# Nanobody substitutions against a DUF2769 domain-containing protein

The target is a DUF2769 domain-containing protein from Archaea.

Target sequence: MEGMKDMSEEERTQAIEKIKEVCKTFCGECPSYKGTGETELAFCALGKSNAIKEEKGCLCPSCPITGQMSLRWNYYCTRGAGKEQSAAGNAEK

Starting nanobody, numbered sequentially along its chain: QVQLQESGGGLVQPGGSLRLSCAASGDIRSFYNLGWYRQSPGKQRELVATIFRSGSTYHVYSVKGRFTISRENAKNAWYLQMNSLKPEDTGVYYCHALDKNTEPSWGQGTQVTVSS

Structure prediction before any mutation:
Amino acid sequence: MEGMKDMSEEERTQAIEKIKEVCKTFCGECPSYKGTGETELAFCALGKSNAIKEEKGCLCPSCPITGQMSLRWNYYCTRGAGKEQSAAGNAEK
Amino acid sequence: QVQLQESGGGLVQPGGSLRLSCAASGDIRSFYNLGWYRQSPGKQRELVATIFRSGSTYHVYSVKGRFTISRENAKNAWYLQMNSLKPEDTGVYYCHALDKNTEPSWGQGTQVTVSS
């Protein structure tokens, strides 16, 4: 999120932790996340996974975090965070 | 292409209750999640609640404790029970489903108006 650049390190860390609380629910139900061994979260903000390789379905379009951030992509775990996908010109959902 | 149809909207006083229903033309077990969104005039459509294939649910903070999503797979339907309604809950409510290809299906919307 754009506002995160103006935050202190502590505020930024707390914002990411709140995002991860929501992500535990959505990634926990996600067919692309399950079974991969991945334990990281918040790919929409932090960047793509090193472990997730297959795109088996995506729940991020229904996630409130991506809605609140006005992010218009999917598969952040394999394709990159919103910032990276915007820069790459990826197709919006 | 699955068709979704909402029902149950209306005009209600603050503190009242409504139950929204979404009927799907196809097997809802094929979706990765089922949900309800709402849109107030001049604002973006926002998630209200979702129920995953597992049966686990998620409700946004502003409705938690007041709204409950549920489903009946045998009827290809899911519901939103809305209690303790407030004027800020006023909006058009849409049912939503996300399939295995990350393709959304939306209903046409049903108006909910909470006014004294």

All structures and effects described here come from computation, and none was measured in the laboratory.

## Trial 1: Thr50Ile and Tyr58Ile

Problem: What happens when two CDR2 residues of the starting design, the first baseline, become isoleucine?

Solution: The variant is predicted to bind more weakly. Ile50 rests against target Phe26, as the threonine does. Tyr58 spans target Val22, Thr25, Phe26 and Pro64, whereas Ile58 reaches only Thr25 and Phe26. Reduced coverage of this largely nonpolar patch may outweigh a new hydrogen bond from binder His96 to target Ser62, but the two substitutions cannot be judged separately. Neither is kept.

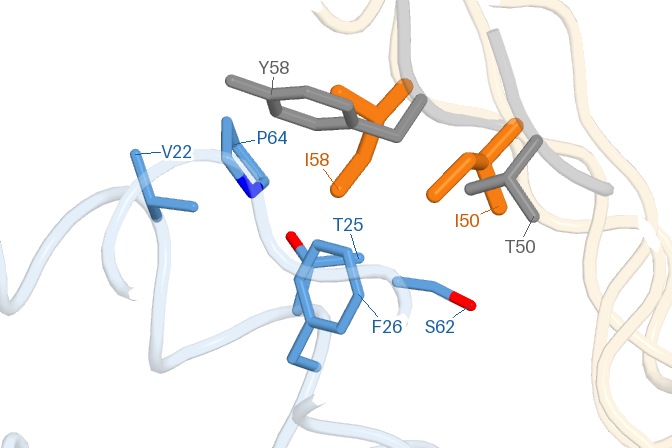
Thr50Ile and Tyr58Ile near target Val22, Thr25, Phe26, Ser62 and Pro64, with old side chains gray, new ones orange and target residues blue. Dashes in these pictures mark polar contacts in a single prediction; a bond that most other predictions lack is treated as absent in the text.

## Trial 2: Phe52His

Problem: How does the nanobody respond to a different ring at CDR2 position 52?

Solution: Predicted affinity is far lower. Phe52 lies against target Thr25, Phe26, Glu29 and Leu59, while the histidine variant cannot be placed reliably on the target. A smaller, more polar ring is probably a poor partner for the hydrophobic Phe26 and Leu59. Phenylalanine stays.

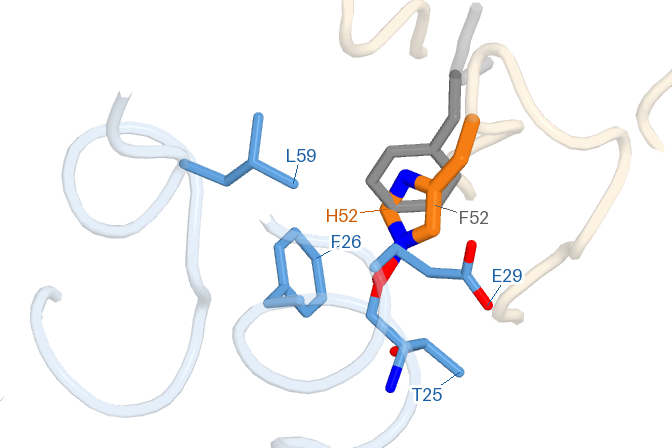
Phe52His with target Thr25, Phe26, Glu29 and Leu59.

## Trial 3: Tyr58Trp

Problem: What does tryptophan do in place of tyrosine at CDR2 position 58?

Solution: The substitution is predicted to stabilize the complex. Trp58 gives up target Val22 but keeps Thr25, Phe26 and Pro64. Elsewhere, binder Leu47 gains contact with target Phe26, and binder Tyr32 with target Leu59. The broad indole ring may cover the patch more fully and help neighboring side chains settle. This design becomes the baseline.

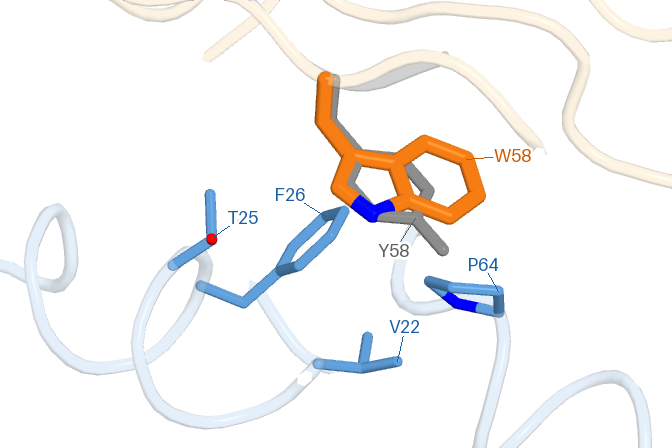
Tyr58Trp with target Val22, Thr25, Phe26 and Pro64.

## Trial 4: Tyr32Thr and Thr102Trp

Problem: What follows from a smaller residue in CDR1 combined with a larger one in CDR3?

Solution: Together they are predicted to weaken binding. Tyr32 covers target Pro31, Gly57 and Leu59 and hydrogen-bonds to the backbone of target Lys56; Thr32 only grazes Leu59. Trp102 spreads over target Pro31, Gly57, Cys58 and Leu59, but lacks the threonine's hydrogen bond to target Asn74. Binder Leu98 also leaves target Pro61. The new ring apparently fails to make up for these losses, though either substitution could be responsible. Both are dropped.

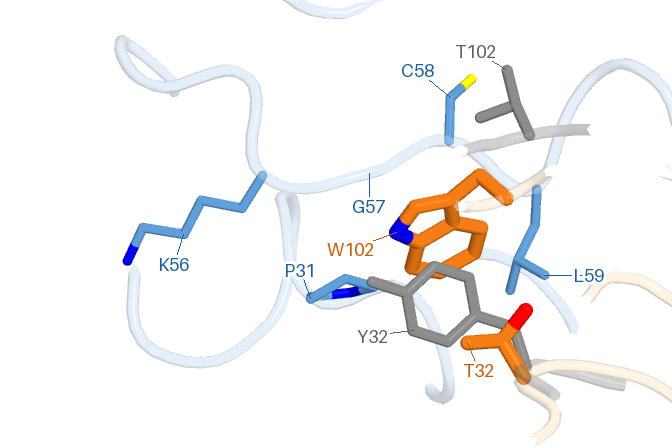
Tyr32Thr and Thr102Trp with target Pro31, Lys56, Gly57, Cys58 and Leu59, the old binder overlaid on the new pose.

## Trial 5: Thr102Leu

Problem: How does leucine compare with threonine at CDR3 position 102?

Solution: Leucine gives a lower predicted affinity. Thr102 touches target Cys58 and hydrogen-bonds to Asn74, while Leu102, which has no hydroxyl, meets only target Gly57. Binder Tyr32 also loses its bond to the target backbone, and binder Leu98 its contact with target Leu59. A small polar residue seems to fit here with less disturbance, and threonine is retained.

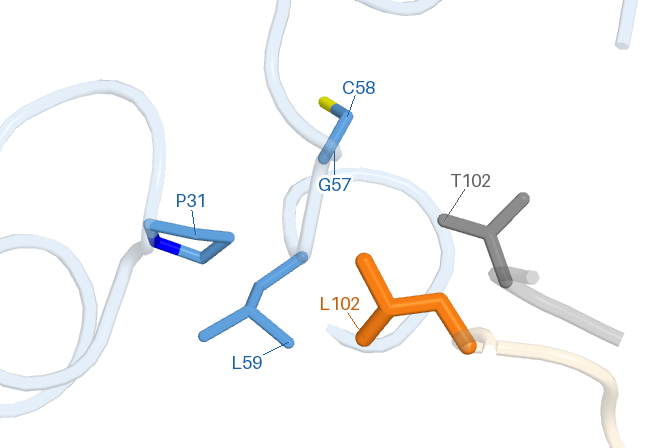
Thr102Leu with target Pro31, Gly57, Cys58 and Leu59, the old binder overlaid on the new pose.

## Trial 6: Leu98Thr

Problem: What is the effect of threonine at CDR3 position 98?

Solution: It is predicted to destabilize the complex. Leu98 nestles against target Leu59 and Pro61, whereas Thr98 merely brushes target Cys58 and Ser62. The shorter, more polar side chain probably leaves that hydrophobic pair uncovered. The baseline keeps leucine.

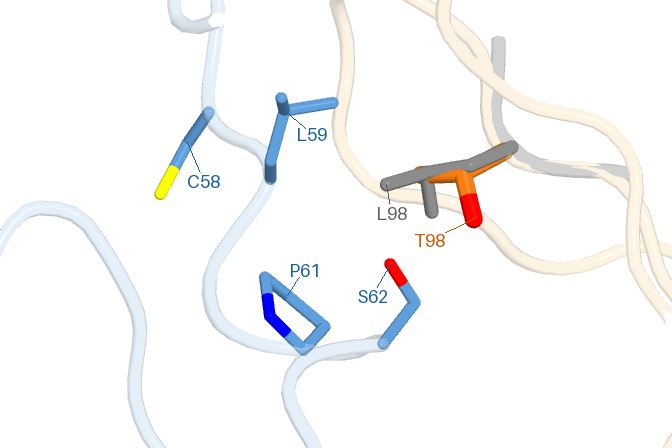
Leu98Thr with target Cys58, Leu59, Pro61 and Ser62.

## Trial 7: Leu98Phe

Problem: How does an aromatic ring fare at the same position?

Solution: Predicted affinity is about the same. Phe98 preserves the contacts with target Leu59 and Pro61 and adds Ser62. However, binder Thr102 parts from target Cys58 and Asn74, and binder Leu47 from target Phe26. The site appears to accept a larger hydrophobe, with losses elsewhere offsetting any gain. The substitution is not adopted.

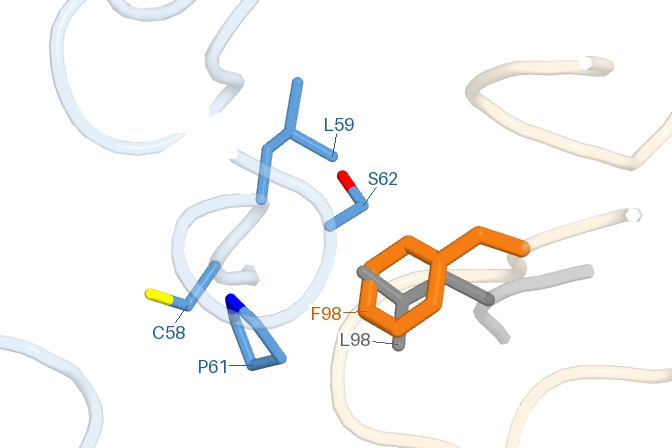
Leu98Phe with target Cys58, Leu59, Pro61 and Ser62.

## Trial 8: Thr102Arg

Problem: What does a long, positively charged side chain do at CDR3 position 102?

Solution: This nanobody is predicted to bind more weakly. Arg102 finds no lasting partner to replace the threonine's contacts with target Cys58 and Asn74, and binder Leu98 loses target Pro61. As with leucine, a longer side chain seems to unsettle this part of CDR3. Thr102 remains.

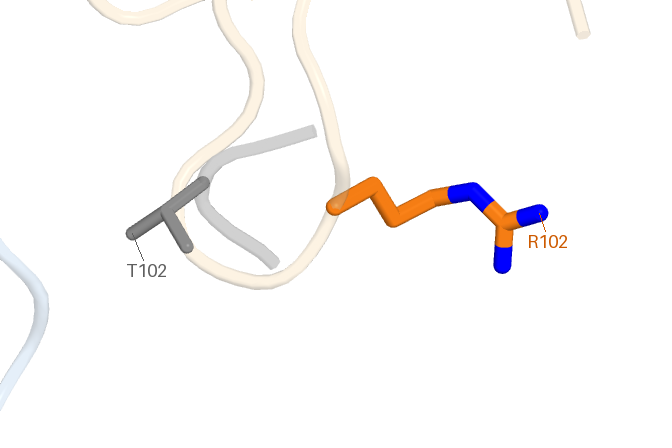
Thr102Arg, with the old binder overlaid on the new pose and no target residues drawn.

## Trial 9: Tyr32Asp

Problem: What happens when CDR1 position 32 carries aspartate?

Solution: The substitution is predicted to destabilize the complex severely. Tyr32 lies across target Pro31, Gly57 and Leu59 and bonds to the Lys56 backbone; with aspartate, no trustworthy bound arrangement emerges. A short, charged group probably cannot cover this surface and is costly to bury against it. The baseline is unchanged.

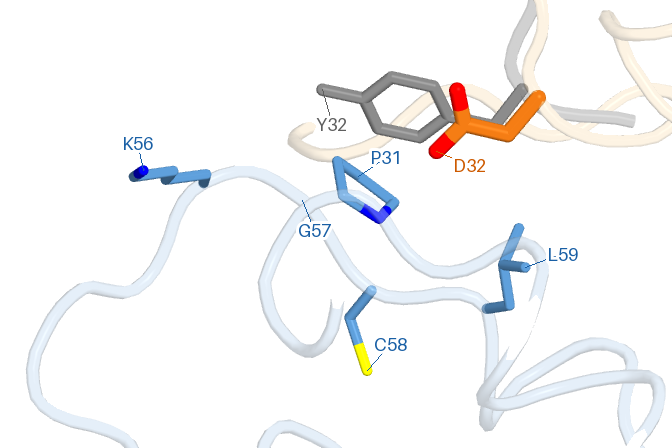
Tyr32Asp with target Pro31, Lys56, Gly57, Cys58 and Leu59, the variant overlaid on the earlier design's pose.

## Trial 10: Asn33Tyr

Problem: How does tyrosine compare with asparagine at CDR1 position 33?

Solution: Predicted binding is essentially unchanged. Asn33 hydrogen-bonds to target Ser62; Tyr33 bonds to that residue's backbone and presses against both it and target Phe26. Binder His96 and Thr102 also gain hydrogen bonds, but binder Tyr32 loses target Lys56 and Gly57, and binder Leu98 loses target Pro61. The gains and losses seem to cancel, and asparagine stays.

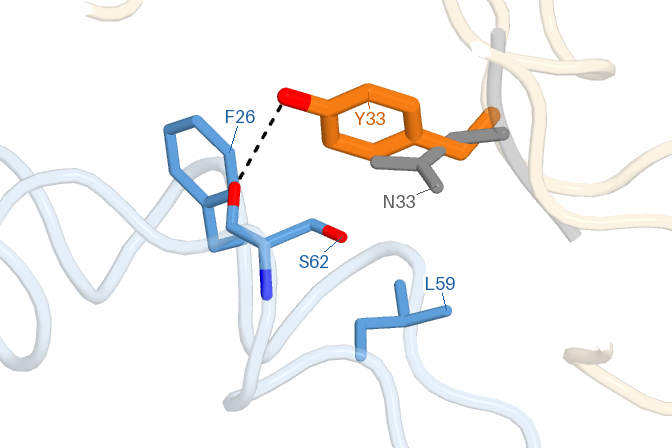
Asn33Tyr with target Phe26, Leu59 and Ser62.

## Trial 11: Leu98Arg

Problem: What is the result of placing arginine at CDR3 position 98?

Solution: Predicted affinity is lower. Arg98 keeps target Pro61 and forms a hydrogen bond to Ser62, but abandons Leu59. Binder Tyr32 and Thr102 also lose contacts along the target loop from Lys56 to Cys58. Alongside the threonine and phenylalanine results, this suggests that covering both Leu59 and Pro61 matters more than adding a polar bond. Leucine is retained.

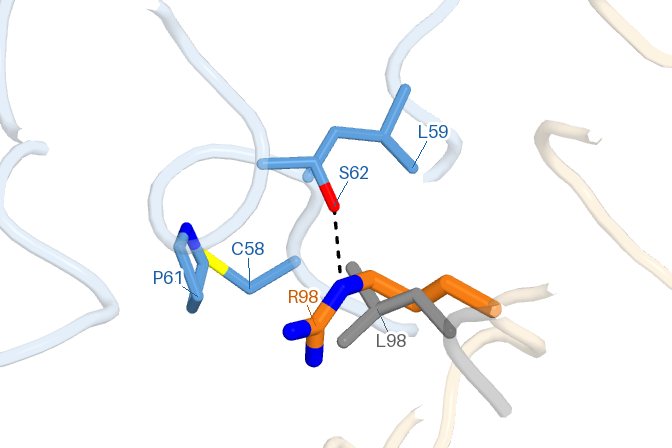
Leu98Arg with target Cys58, Leu59, Pro61 and Ser62.

## Trial 12: Ser56Arg and Lys100Glu

Problem: What comes of adding a positive charge in CDR2 while reversing a charge in CDR3?

Solution: The variant is predicted to bind more tightly. Binder Ser56 hydrogen-bonds to target Glu29; Arg56 instead bonds to target Thr25 and lies along both residues, bringing its charge near the acidic Glu29. Lys100 only skims target Gly57, and Glu100 has no persistent contact. Binder Thr102 trades its bond to target Asn74 for one to the Cys58 backbone and gains Pro61. The arginine's reach is a plausible explanation, but neither substitution is tested alone. Both enter the baseline.

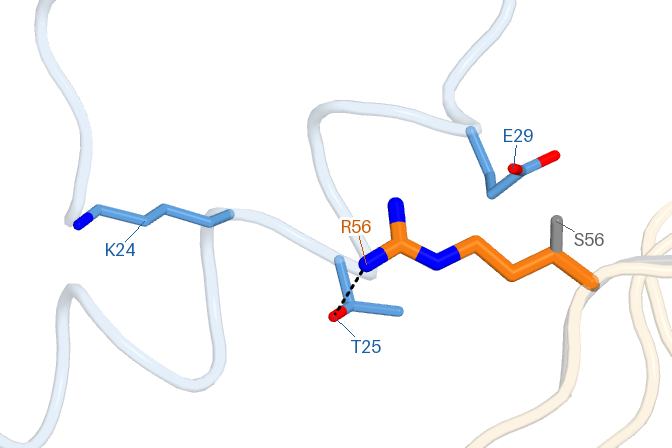
Ser56Arg with target Lys24, Thr25 and Glu29.

## Trial 13: Pro104Glu

Problem: How does glutamate behave in place of the proline near the end of CDR3?

Solution: Predicted affinity is higher. Pro104 makes no consistent contact, while Glu104 leans against target Pro61. No salt bridge appears, so the benefit may come from this added packing or from a backbone freed of proline's constraint. The substitution is carried into the baseline.

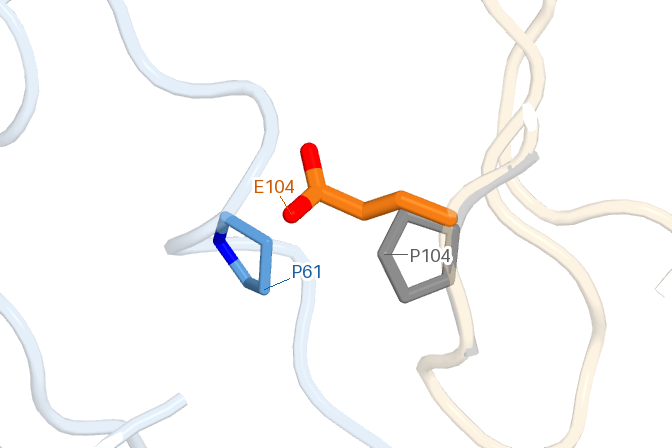
Pro104Glu with target Pro61.

## Trial 14: Trp58Phe

Problem: How does phenylalanine compare with tryptophan at CDR2 position 58?

Solution: Phenylalanine is predicted to bind more weakly. It keeps target Thr25, Phe26 and Pro64 and even adds Val22, so its own contacts do not explain the result. In the binder framework, Leu47 loses target Phe26 and Gln44 loses a hydrogen bond to target Ser70. The larger ring may support a better overall fit, and Trp58 stays.

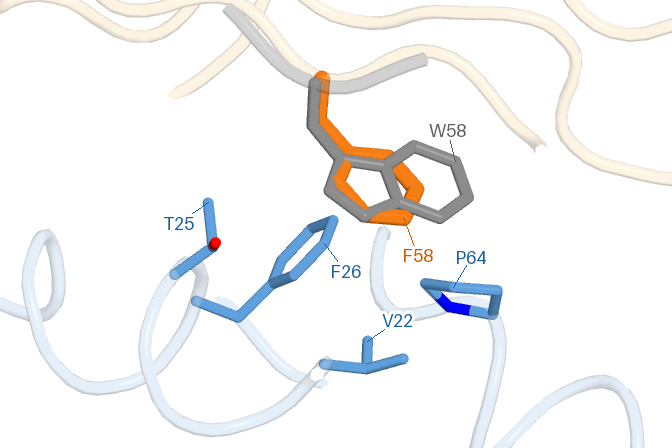
Trp58Phe with target Val22, Thr25, Phe26 and Pro64.

## Trial 15: Phe52His

Problem: What does histidine at CDR2 position 52 do in the current baseline?

Solution: Once again, predicted affinity is much lower. Phe52 still joins target Thr25, Phe26, Glu29 and Leu59, and without it the binding mode is uncertain. The substitutions accepted since trial 2 apparently do not relieve the need for this hydrophobic ring. Phenylalanine is kept.

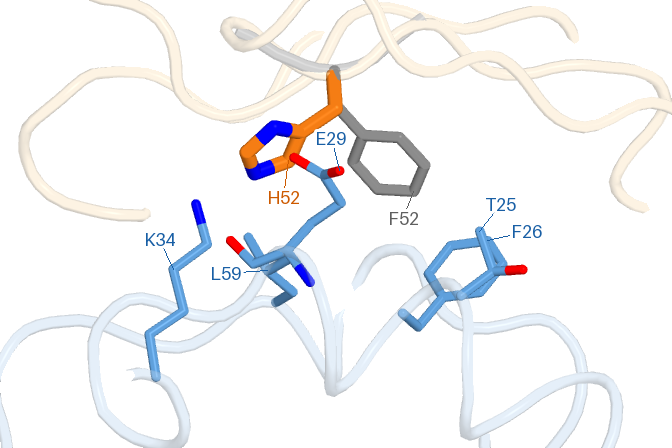
Phe52His with target Thr25, Phe26, Glu29, Lys34 and Leu59, the variant overlaid on the earlier design's pose.

## Trial 16: Trp58Ile

Problem: What does isoleucine do at CDR2 position 58 as a single substitution?

Solution: The variant is predicted to bind far more weakly. Ile58 holds target Thr25 and Phe26 but misses Pro64. Binder Leu47 and Thr50 both lose target Phe26, and binder Gln44 loses its bond to target Ser70, although binder Tyr37 gains one to the target Ser62 backbone. Hydrophobicity alone seems insufficient, since all three aromatic residues reach Pro64 and isoleucine does not. The baseline stands.

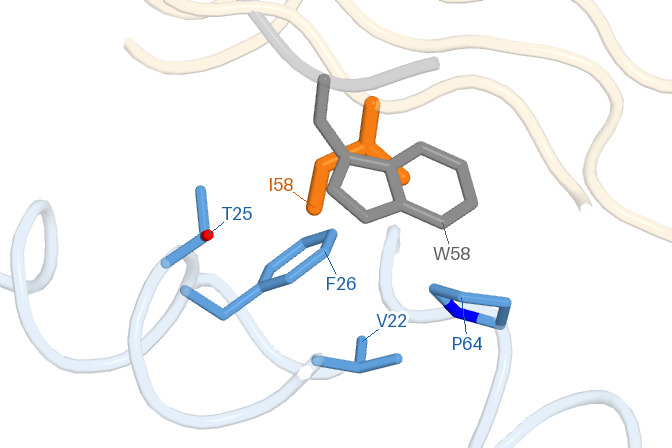
Trp58Ile with target Val22, Thr25, Phe26 and Pro64.

## Trial 17: Arg56His

Problem: How does histidine compare with arginine at CDR2 position 56?

Solution: The two have similar predicted affinity. Arg56 bonds to target Thr25 and touches Thr25 and Glu29, whereas His56 both bonds to and rests against Glu29. Histidine is usually neutral, so a sizeable hydrogen-bonding side chain may be enough without a full positive charge. Arginine remains in the baseline.

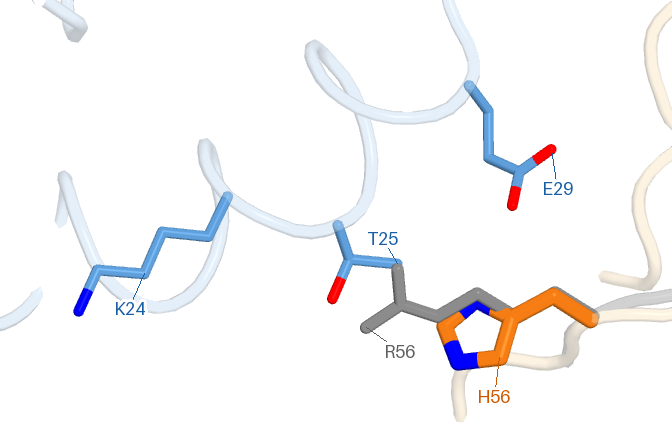
Arg56His with target Lys24, Thr25 and Glu29.

## Trial 18: Tyr32Val

Problem: What is the effect of a small hydrophobic residue at CDR1 position 32?

Solution: Valine is predicted to destabilize the complex. It retains target Leu59 but falls short of Pro31 and Gly57, which tyrosine covers. Binder Asn33 gains target Leu59, while binder Thr102 returns to target Asn74 and loses Pro61 and its bond to the Cys58 backbone. Tyr32 has no bond to target Lys56 in this baseline, so its value probably lies in the breadth of its ring. Tyrosine is retained.

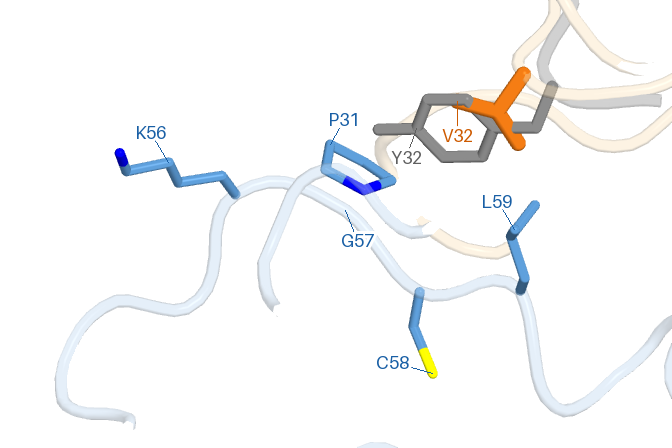
Tyr32Val with target Pro31, Lys56, Gly57, Cys58 and Leu59.

## The resulting design

The best design is the baseline from trial 13, carrying Ser56Arg, Tyr58Trp, Lys100Glu and Pro104Glu. It is predicted to bind far more tightly than the starting nanobody, with moderate confidence in the modelled interface.

Final sequence: QVQLQESGGGLVQPGGSLRLSCAASGDIRSFYNLGWYRQSPGKQRELVATIFRSGRTWHVYSVKGRFTISRENAKNAWYLQMNSLKPEDTGVYYCHALDENTEESWGQGTQVTVSS

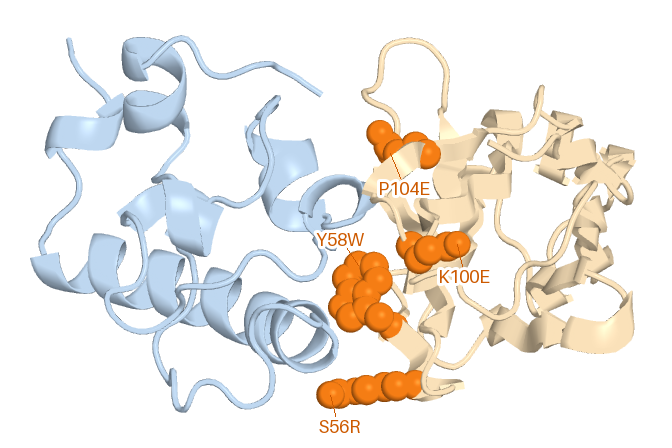
The whole final complex, with the target pale blue, the binder pale orange and side chains that differ from the start as orange spheres.

## What this target wants from a binder

The predictions favor broad rings at three binder positions. Phe52 spans target Thr25, Phe26, Glu29 and Leu59. Trp58 covers target Thr25, Phe26 and Pro64, with binder Leu47 and Thr50 also meeting Phe26. Tyr32 lies over target Pro31, Gly57 and Leu59.

In CDR3, they favor leucine or phenylalanine at 98 against target Leu59 and Pro61, a small threonine at 102 beside target Cys58, and glutamate over proline at 104. Binder position 56 accepts arginine or histidine near target Glu29, and position 33 accepts asparagine or tyrosine near target Ser62. Glu100 is present, but its own contribution is unknown.

The predictions argue most strongly against histidine at 52, aspartate at 32 and isoleucine at 58. They also disfavor valine at 32, phenylalanine at 58, threonine or arginine at 98, and leucine or arginine at 102. Extra contacts at one position are often offset by losses at others, so each substitution needs to be judged across the whole interface.